Designing a minibinder against an ESAT-6-like protein

Target, an ESAT-6-like protein: MAVYKKGMNAEAVSASGDKLVAYKGEIDGIVEAVTSAVNTIKSNWGGHDADRFHSDWSSQRQVVSHAGDKLDAMGKKCKTNAEAQRQASAGASA

Starting binder: QSISELVVIFLKALGNTLTAALRGVRTTKMDLAGVALMSKILSELKKGMKENLKGGSSKEAKKVYRKDQKIVKKVEKAIAKKKKEAEAAAQ

The two are predicted to dock like this:
């Protein structure tokens, strides 16, 4: 009779970590695309309103970057925990 | 520190950026190239909203997403107005 643990198994935890890292990667791509477009607007149209939009975007980019770093850390932590679980399971048979 | 809390932070940041874009579109005189760039910015922000909802969908995240969608509609309307103005100036 198989005994099921109530916690997540190592493969499910690792897959969740991969999804978090991929999610952060998608957000980074969007941030890069918006930053490029905002910079082009500032360079070509200049003036107070373009500078203000650039400044507003720069502020939000910092918020997004900080949250993205936390996502990345969470994803790496999931993968580290999955590896520790695999090692513990292998060691328990000894 | 939960994924749900980070999703809400991302969606709020996208909303603040949408509000800034709305102000920028309303106050900046644009040619058709400028309209195209603002349209691209809006398209990327909408993509970010969808990706954030896929990353985790709590009741609070859905509420912020709906608020962001209302701002998107305002930006779309502002861009459409600027496009008509730019087309008229080019003719």
């Amino acid at each position: 009779m198989a005994v099921y643990k109530k916690g997540m198994n190592a493969e499910a935890v690792s897959a969740s970590g991969d999804k978090l890292v991929a999610y952060k990667g998608e957000i980074d791509g969007i941030v890069e695309a918006v930053t490029s477009a905002v910079n082009t607007i500032k360079s070509n149209w200049g003036g107070h309103d373009a500078d203000r939009f650039h400044s507003d975007w720069s502020s939000q980019r910092q918020v997004v970057s900080h949250a993205g770093d936390k996502l990345d850390a969470m994803g790496k932590k999931c993968k580290t925990n999955a590896e520790a679980q695999r090692q513990a399971s292998a060691g328990a048979s000894a | 520190q939960s994924i749900s809390e980070l999703v809400v932070i991302f969606l709020k940041a996208l909303g603040n950026t949408l509000t800034a874009a709305l102000r920028g579109v309303r106050t900046t005189k644009m040619d058709l190239a400028g309209v195209a760039l603002m349209s691209k910015i809006l398209s990327e922000l909408k993509k970010g909203m969808k990706e954030n909802l896929k990353g985790g969908s709590s009741k609070e995240a859905k509420k912020v997403y709906r608020k962001d969608q209302k701002i998107v509609k305002k930006v779309e309307k502002a861009i459409a107005k600027k496009k008509k103005e730019a087309e008229a100036a080019a003719q």

All structures and effects on binding described here are computed predictions, not laboratory measurements.

1. Problem: If we make L6D and R23Y in the starting binder, do we lose predicted affinity? Solution: Yes, it falls sharply. Binder L6 rests against target K70 and L71, while binder R23 forms a salt bridge with target D56. The mutant cannot be placed reliably on the target, so its contacts are unknown. Adding a charge at a nonpolar contact and removing a charge pair could each be costly. The starting binder remains the current lead.

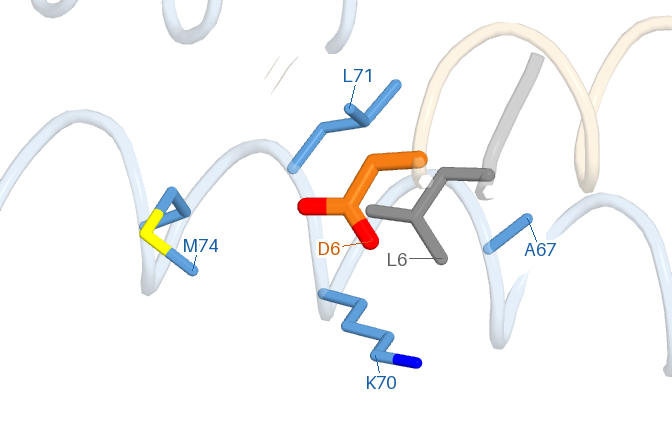
Binder change L6D, with the old side chain in gray, the new one in orange and target A67, K70, L71 and M74 in blue. Throughout, dashed lines are the polar contacts of just the one model drawn; the text follows the consensus of the predictions, so the two can differ.

2. Problem: Verdict on R23Y alone? Solution: Strongly detrimental to predicted binding, so it is dropped. Binder R23 pairs with target D56 and lies against target R52 despite their like charges. With tyrosine, no dependable complex emerges, perhaps because the salt bridge is gone or the ring fits poorly. This change could account for the first result, leaving the effect of L6D unknown.

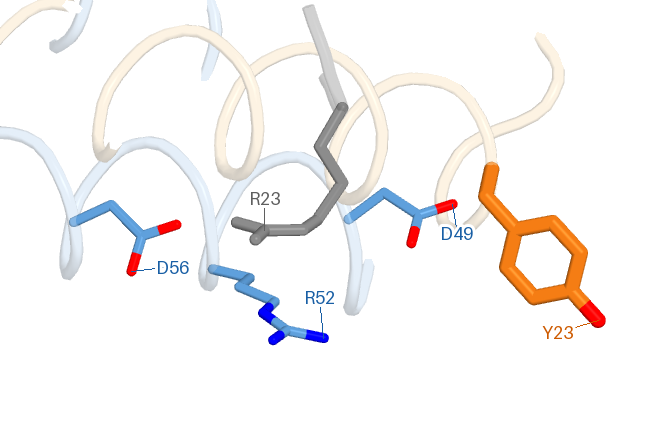
Binder change R23Y, overlaid on the earlier design's pose, near target D49, R52 and D56.

3. Problem: Do V7F and T27S compromise predicted binding relative to the current lead? Solution: No, the mutant roughly matches it. Binder F7 keeps the valine's contact with target Y23 and adds L71, and binder S27 sits against target D49, which threonine only grazed. Binder E51 also reaches target Y23, but binder F10 loses target A67 and G68. The gains and losses may cancel, and neither change is kept.

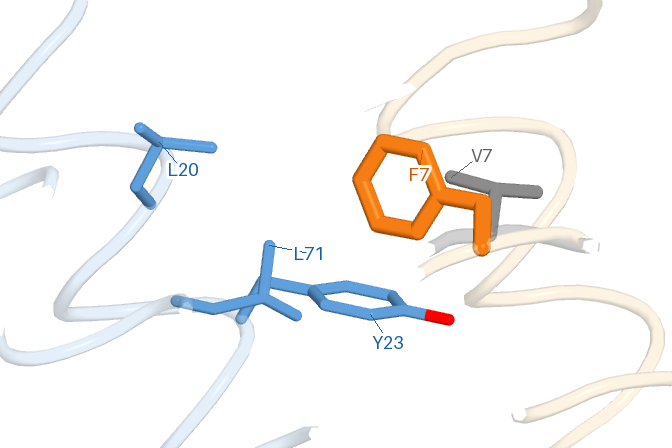
Binder change V7F beside target L20, Y23 and L71.

4. Problem: What is the expected affinity change for the S2G, A13Q mutant? Solution: A large decrease. Binder S2 only brushes target M74, and binder A13 lies lightly against target Q60, V63 and V64. The mutant's binding position is uncertain. Glutamine may crowd the target helix, or glycine may loosen the start of the binder, but the two effects cannot be separated. Both changes are discarded.

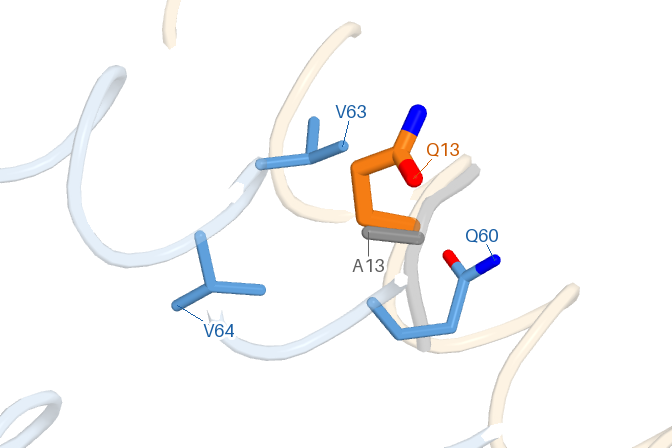
Binder change A13Q facing target Q60, V63 and V64.

5. Problem: Do I3R and K47Y disrupt the binder's modelled association with the target? Solution: Yes, severely. In the current lead, binder I3 touches the nonpolar target residues L20 and M74, and binder K47 lies on target I30. Without a trustworthy structure for the mutant, the contacts cannot tell us which change is responsible. The lead stands.

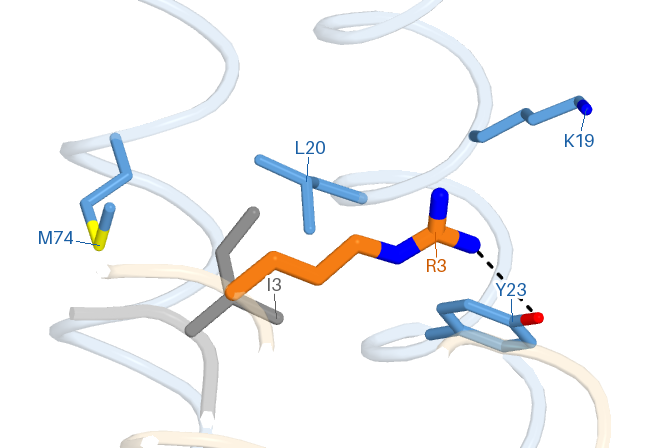
Binder change I3R near target K19, L20, Y23 and M74.

6. Problem: If we make L6G and A13L, do we lose predicted affinity? Solution: Yes, it falls steeply, and neither change is kept. Glycine removes the side chain that meets target K70 and L71, and it tends to destabilize helices. Leucine adds bulk where alanine is already close to target Q60, V63 and V64. Either might explain why no clear binding arrangement is found.

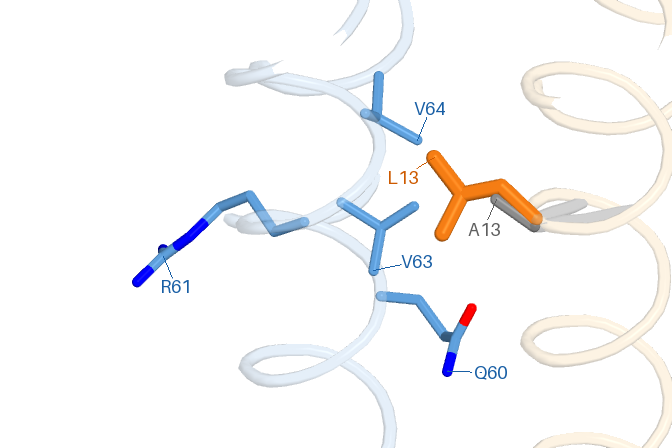
Binder change A13L, overlaid on the earlier design's pose, with target Q60, R61, V63 and V64.

7. Problem: Verdict on F10I with A13L? Solution: Strongly detrimental in the prediction, so the current lead holds. Binder F10 spans target Y23, V64, A67, G68 and L71, a patch that the shorter, branched isoleucine may cover poorly. The new contacts cannot be read reliably. All three mutants that enlarge binder A13 fare badly, which suggests limited room there, although each carries a second change.

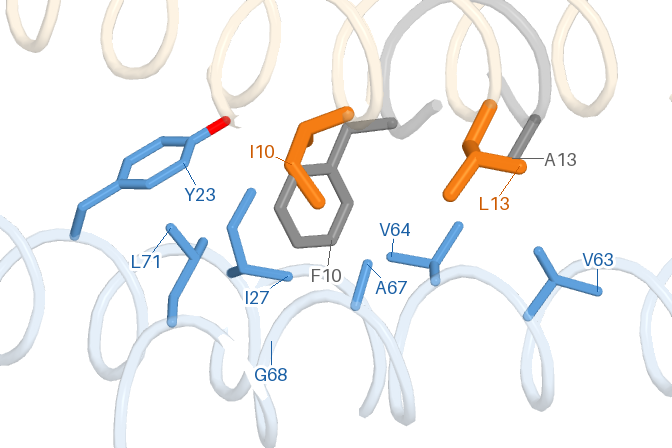
Binder changes F10I and A13L among target Y23, I27, V63, V64, A67, G68 and L71.

8. Problem: Do E51L and G55I compromise predicted binding relative to the current lead? Solution: No, they are a large improvement. Binder E51 sits near the similarly negative target E26, whereas L51 lies against target Y23 and E26. Binder G55 has no lasting contact, whereas I55 reaches target Y23 and L71. Meanwhile, binder F10 loses target A67 and G68, and binder N52 no longer packs against target Y23. Relief of repulsion and added nonpolar contact probably outweigh those losses, though neither change can be credited alone. This mutant becomes the current lead.

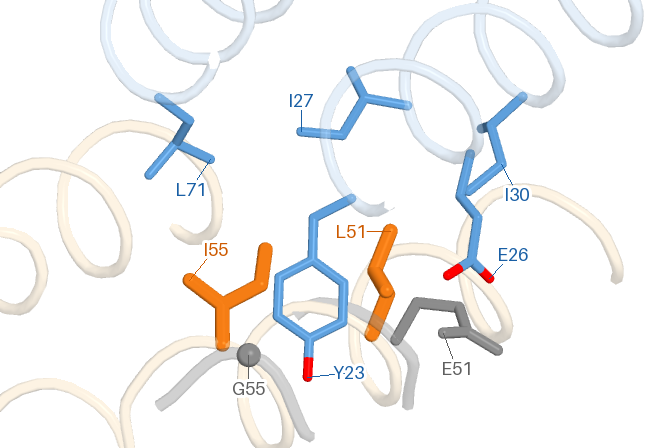
Binder changes E51L and G55I with target Y23, E26, I27, I30 and L71.

9. Problem: What is the expected affinity change for the I3V, T28S mutant? Solution: None to speak of. Binder V3 keeps the isoleucine's contact with target L20 and trades M74 for L71. In the binder's loop, S28 settles against target W45, which threonine only skimmed, and binder A13 gains contact with target Q60. These conservative changes seem tolerated, but they are not carried forward.

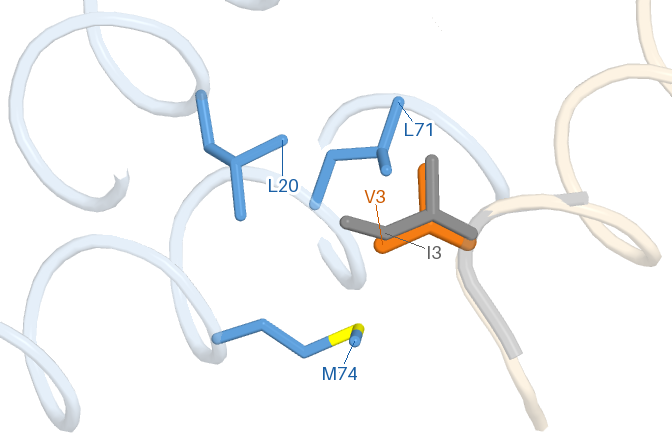
Binder change I3V beside target L20, L71 and M74.

10. Problem: Does G24F disrupt the binder's modelled association with the target? Solution: No, association is predicted to improve. Glycine makes no consistent contact, while phenylalanine meets target I41, D49, A50 and F53. Binder K29 also gains a backbone hydrogen bond to target W45, although binder M38 loses target I41. The ring probably fills an empty, largely nonpolar space. G24F earns the credit on its own and joins the current lead.

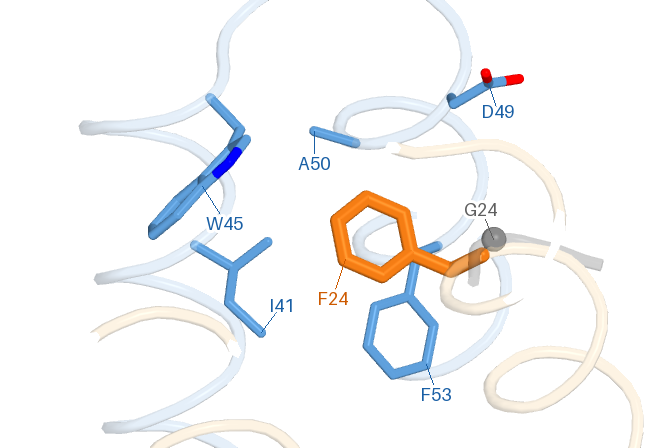
Binder change G24F among target I41, W45, D49, A50 and F53.

11. Problem: If we make N16E and L37M, do we lose predicted affinity? Solution: No, it stays about level. Binder E16 still touches target Q60 but lacks the asparagine's hydrogen bond, and binder M37 covers target A37, T40 and I41 just as leucine does. Binder A13 gains target Q60, while binder T28 and K29 lose their links to target W45. The lost hydrogen bonds appear dispensable, and the current lead is unchanged.

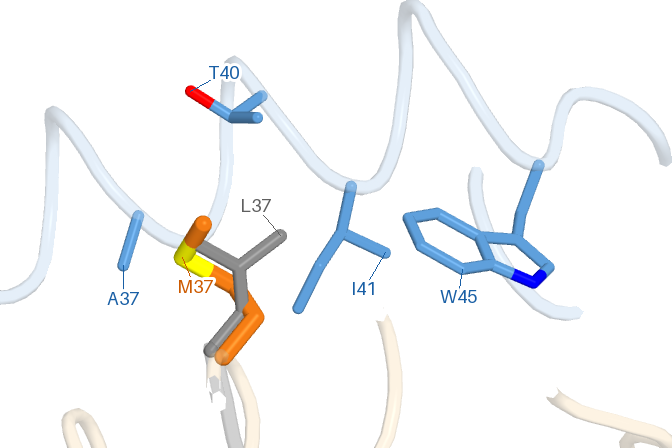
Binder change L37M near target A37, T40, I41 and W45.

12. Problem: Verdict on I41E with G48L? Solution: Strongly detrimental to predicted binding, so both are dropped. Binder I41 lies on target A37 and F53, and glutamate retains only F53. Binder L48 reaches target I27 and I30, where glycine scarcely met I30. Binder A13 and L45 gain target Q60 and V34 respectively, while binder K47 loses target I30. Burying a charge on a nonpolar surface is the likeliest cost, though crowding by the leucine cannot be excluded.

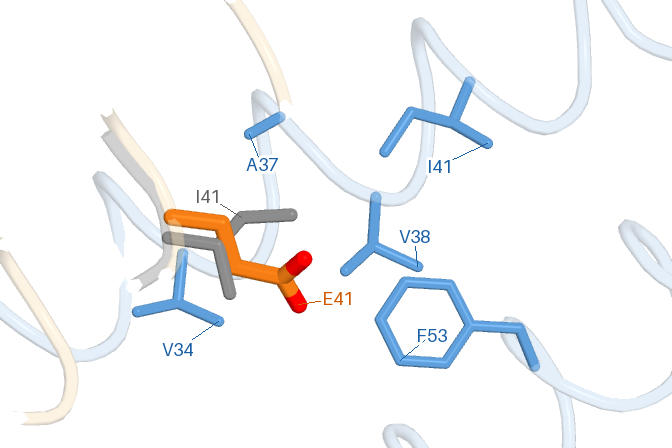
Binder change I41E facing target V34, A37, V38, I41 and F53.

13. Problem: Do F10M and L37V compromise predicted binding relative to the current lead? Solution: No, they improve it. In the lead, binder F10 touches target I27 and V64, and methionine keeps both while adding A67. Binder V37 retains target A37 and I41 but gives up T40. Binder A13, M38 and I41 also gain target Q60, I41 and V38 respectively. A flexible side chain and a smaller one may together let the helices seat more closely. Both changes enter the lead.

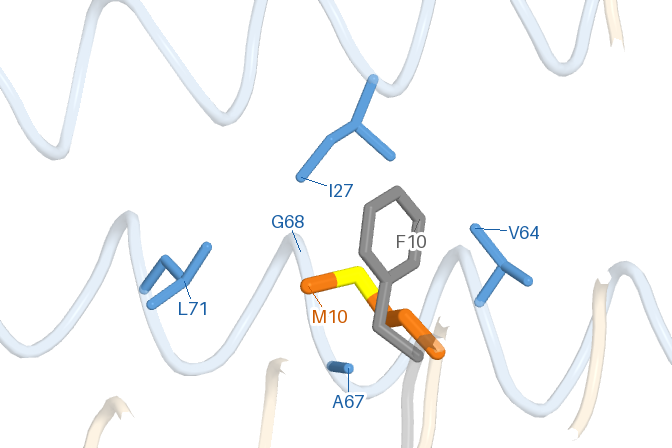
Binder change F10M with target I27, V64, A67, G68 and L71.

14. Problem: What is the expected affinity change for the T17V, G34F mutant? Solution: Essentially none. Binder V17 keeps the threonine's contact with target W57 and adds Q60. Binder F34 lies on target I41 and W45, where glycine only grazed W45, and binder D31, A33 and V37 also gain that tryptophan. The contacts do not explain why this extra packing brings no benefit. Neither change is kept.

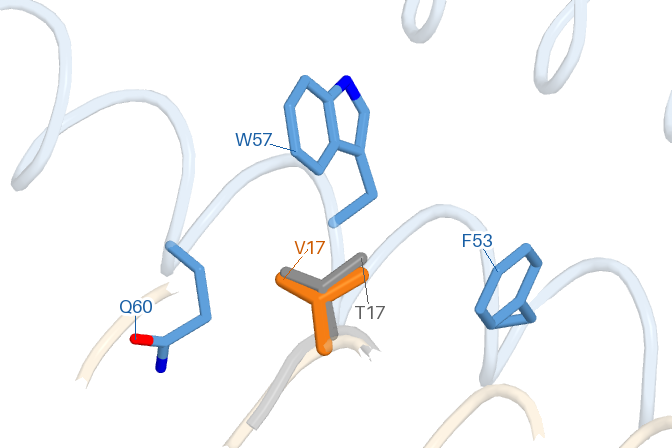
Binder change T17V beside target F53, W57 and Q60.

15. Problem: Do L6I and N16K disrupt the binder's modelled association with the target? Solution: No, it is largely unaffected. Binder I6 retains target A67 and L71 but loses K70, and binder I3 loses target L71. Binder K16 touches target Q60 without the asparagine's hydrogen bond. Position 16 has now accepted either charge, which suggests that it is permissive. The current lead stays.

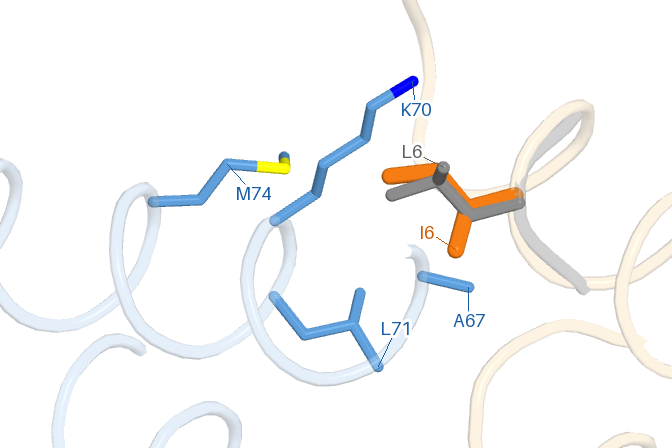
Binder change L6I near target A67, K70, L71 and M74.

16. Problem: If we make I3R and A33E, do we lose predicted affinity? Solution: No, it is roughly maintained, and the current lead stands. Binder R3 keeps target L20 but loses L71 and M74, while binder position 33 only brushes target W45 as either alanine or glutamate. Tolerance of I3R here points toward K47Y as the cause of the fifth mutant's decline, although the remodelled interface may simply absorb the arginine better.

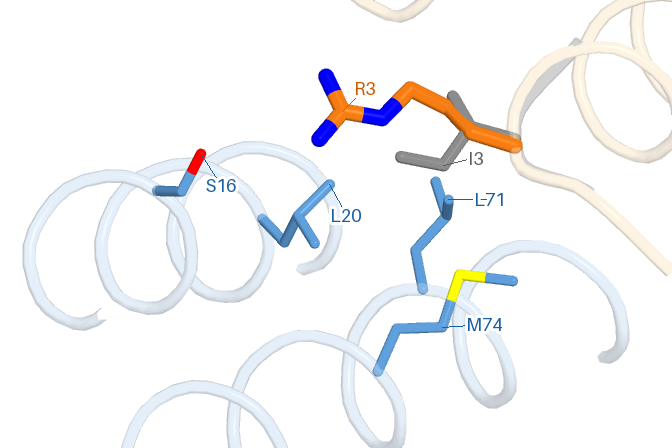
Binder change I3R with target S16, L20, L71 and M74.

The best design overall carries F10M, G24F, L37V, E51L and G55I, and it is predicted to bind far better than the starting binder.

Final binder: QSISELVVIMLKALGNTLTAALRFVRTTKMDLAGVAVMSKILSELKKGMKLNLKIGSSKEAKKVYRKDQKIVKKVEKAIAKKKKEAEAAAQ

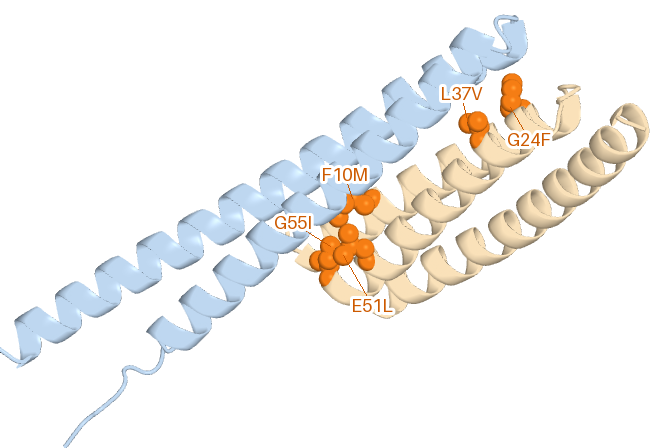
The whole final complex, with the target in pale blue, the binder in pale orange and side chains that differ from the start as orange spheres.

The predictions favor a binder whose two contacting helices cover the target's long nonpolar face. The clearest single preference is an aromatic ring at binder position 24, against target I41, A50 and F53. The largest gain comes from a pair of aliphatic side chains at binder positions 51 and 55, which cover target Y23 and L71 and remove a negative charge beside target E26. Fit seems to matter more than bulk: binder M10 near target V64 and binder V37 near target I41 are together preferred to phenylalanine and leucine, while extra packing around target W45 brings no clear benefit.

The predictions also favor keeping binder R23 over tyrosine, although its early salt bridge to target D56 is not evident in the final complex. Less directly, paired changes support leucine or isoleucine at binder position 6, a small residue at 13 and a nonpolar one at 41. Binder position 16 appears tolerant, as does position 3 in the later designs. Besides R23Y, the changes to avoid, each implicated only as half of a pair, are aspartate or glycine at binder position 6, added bulk at 13, a negative charge at 41 and possibly tyrosine at 47.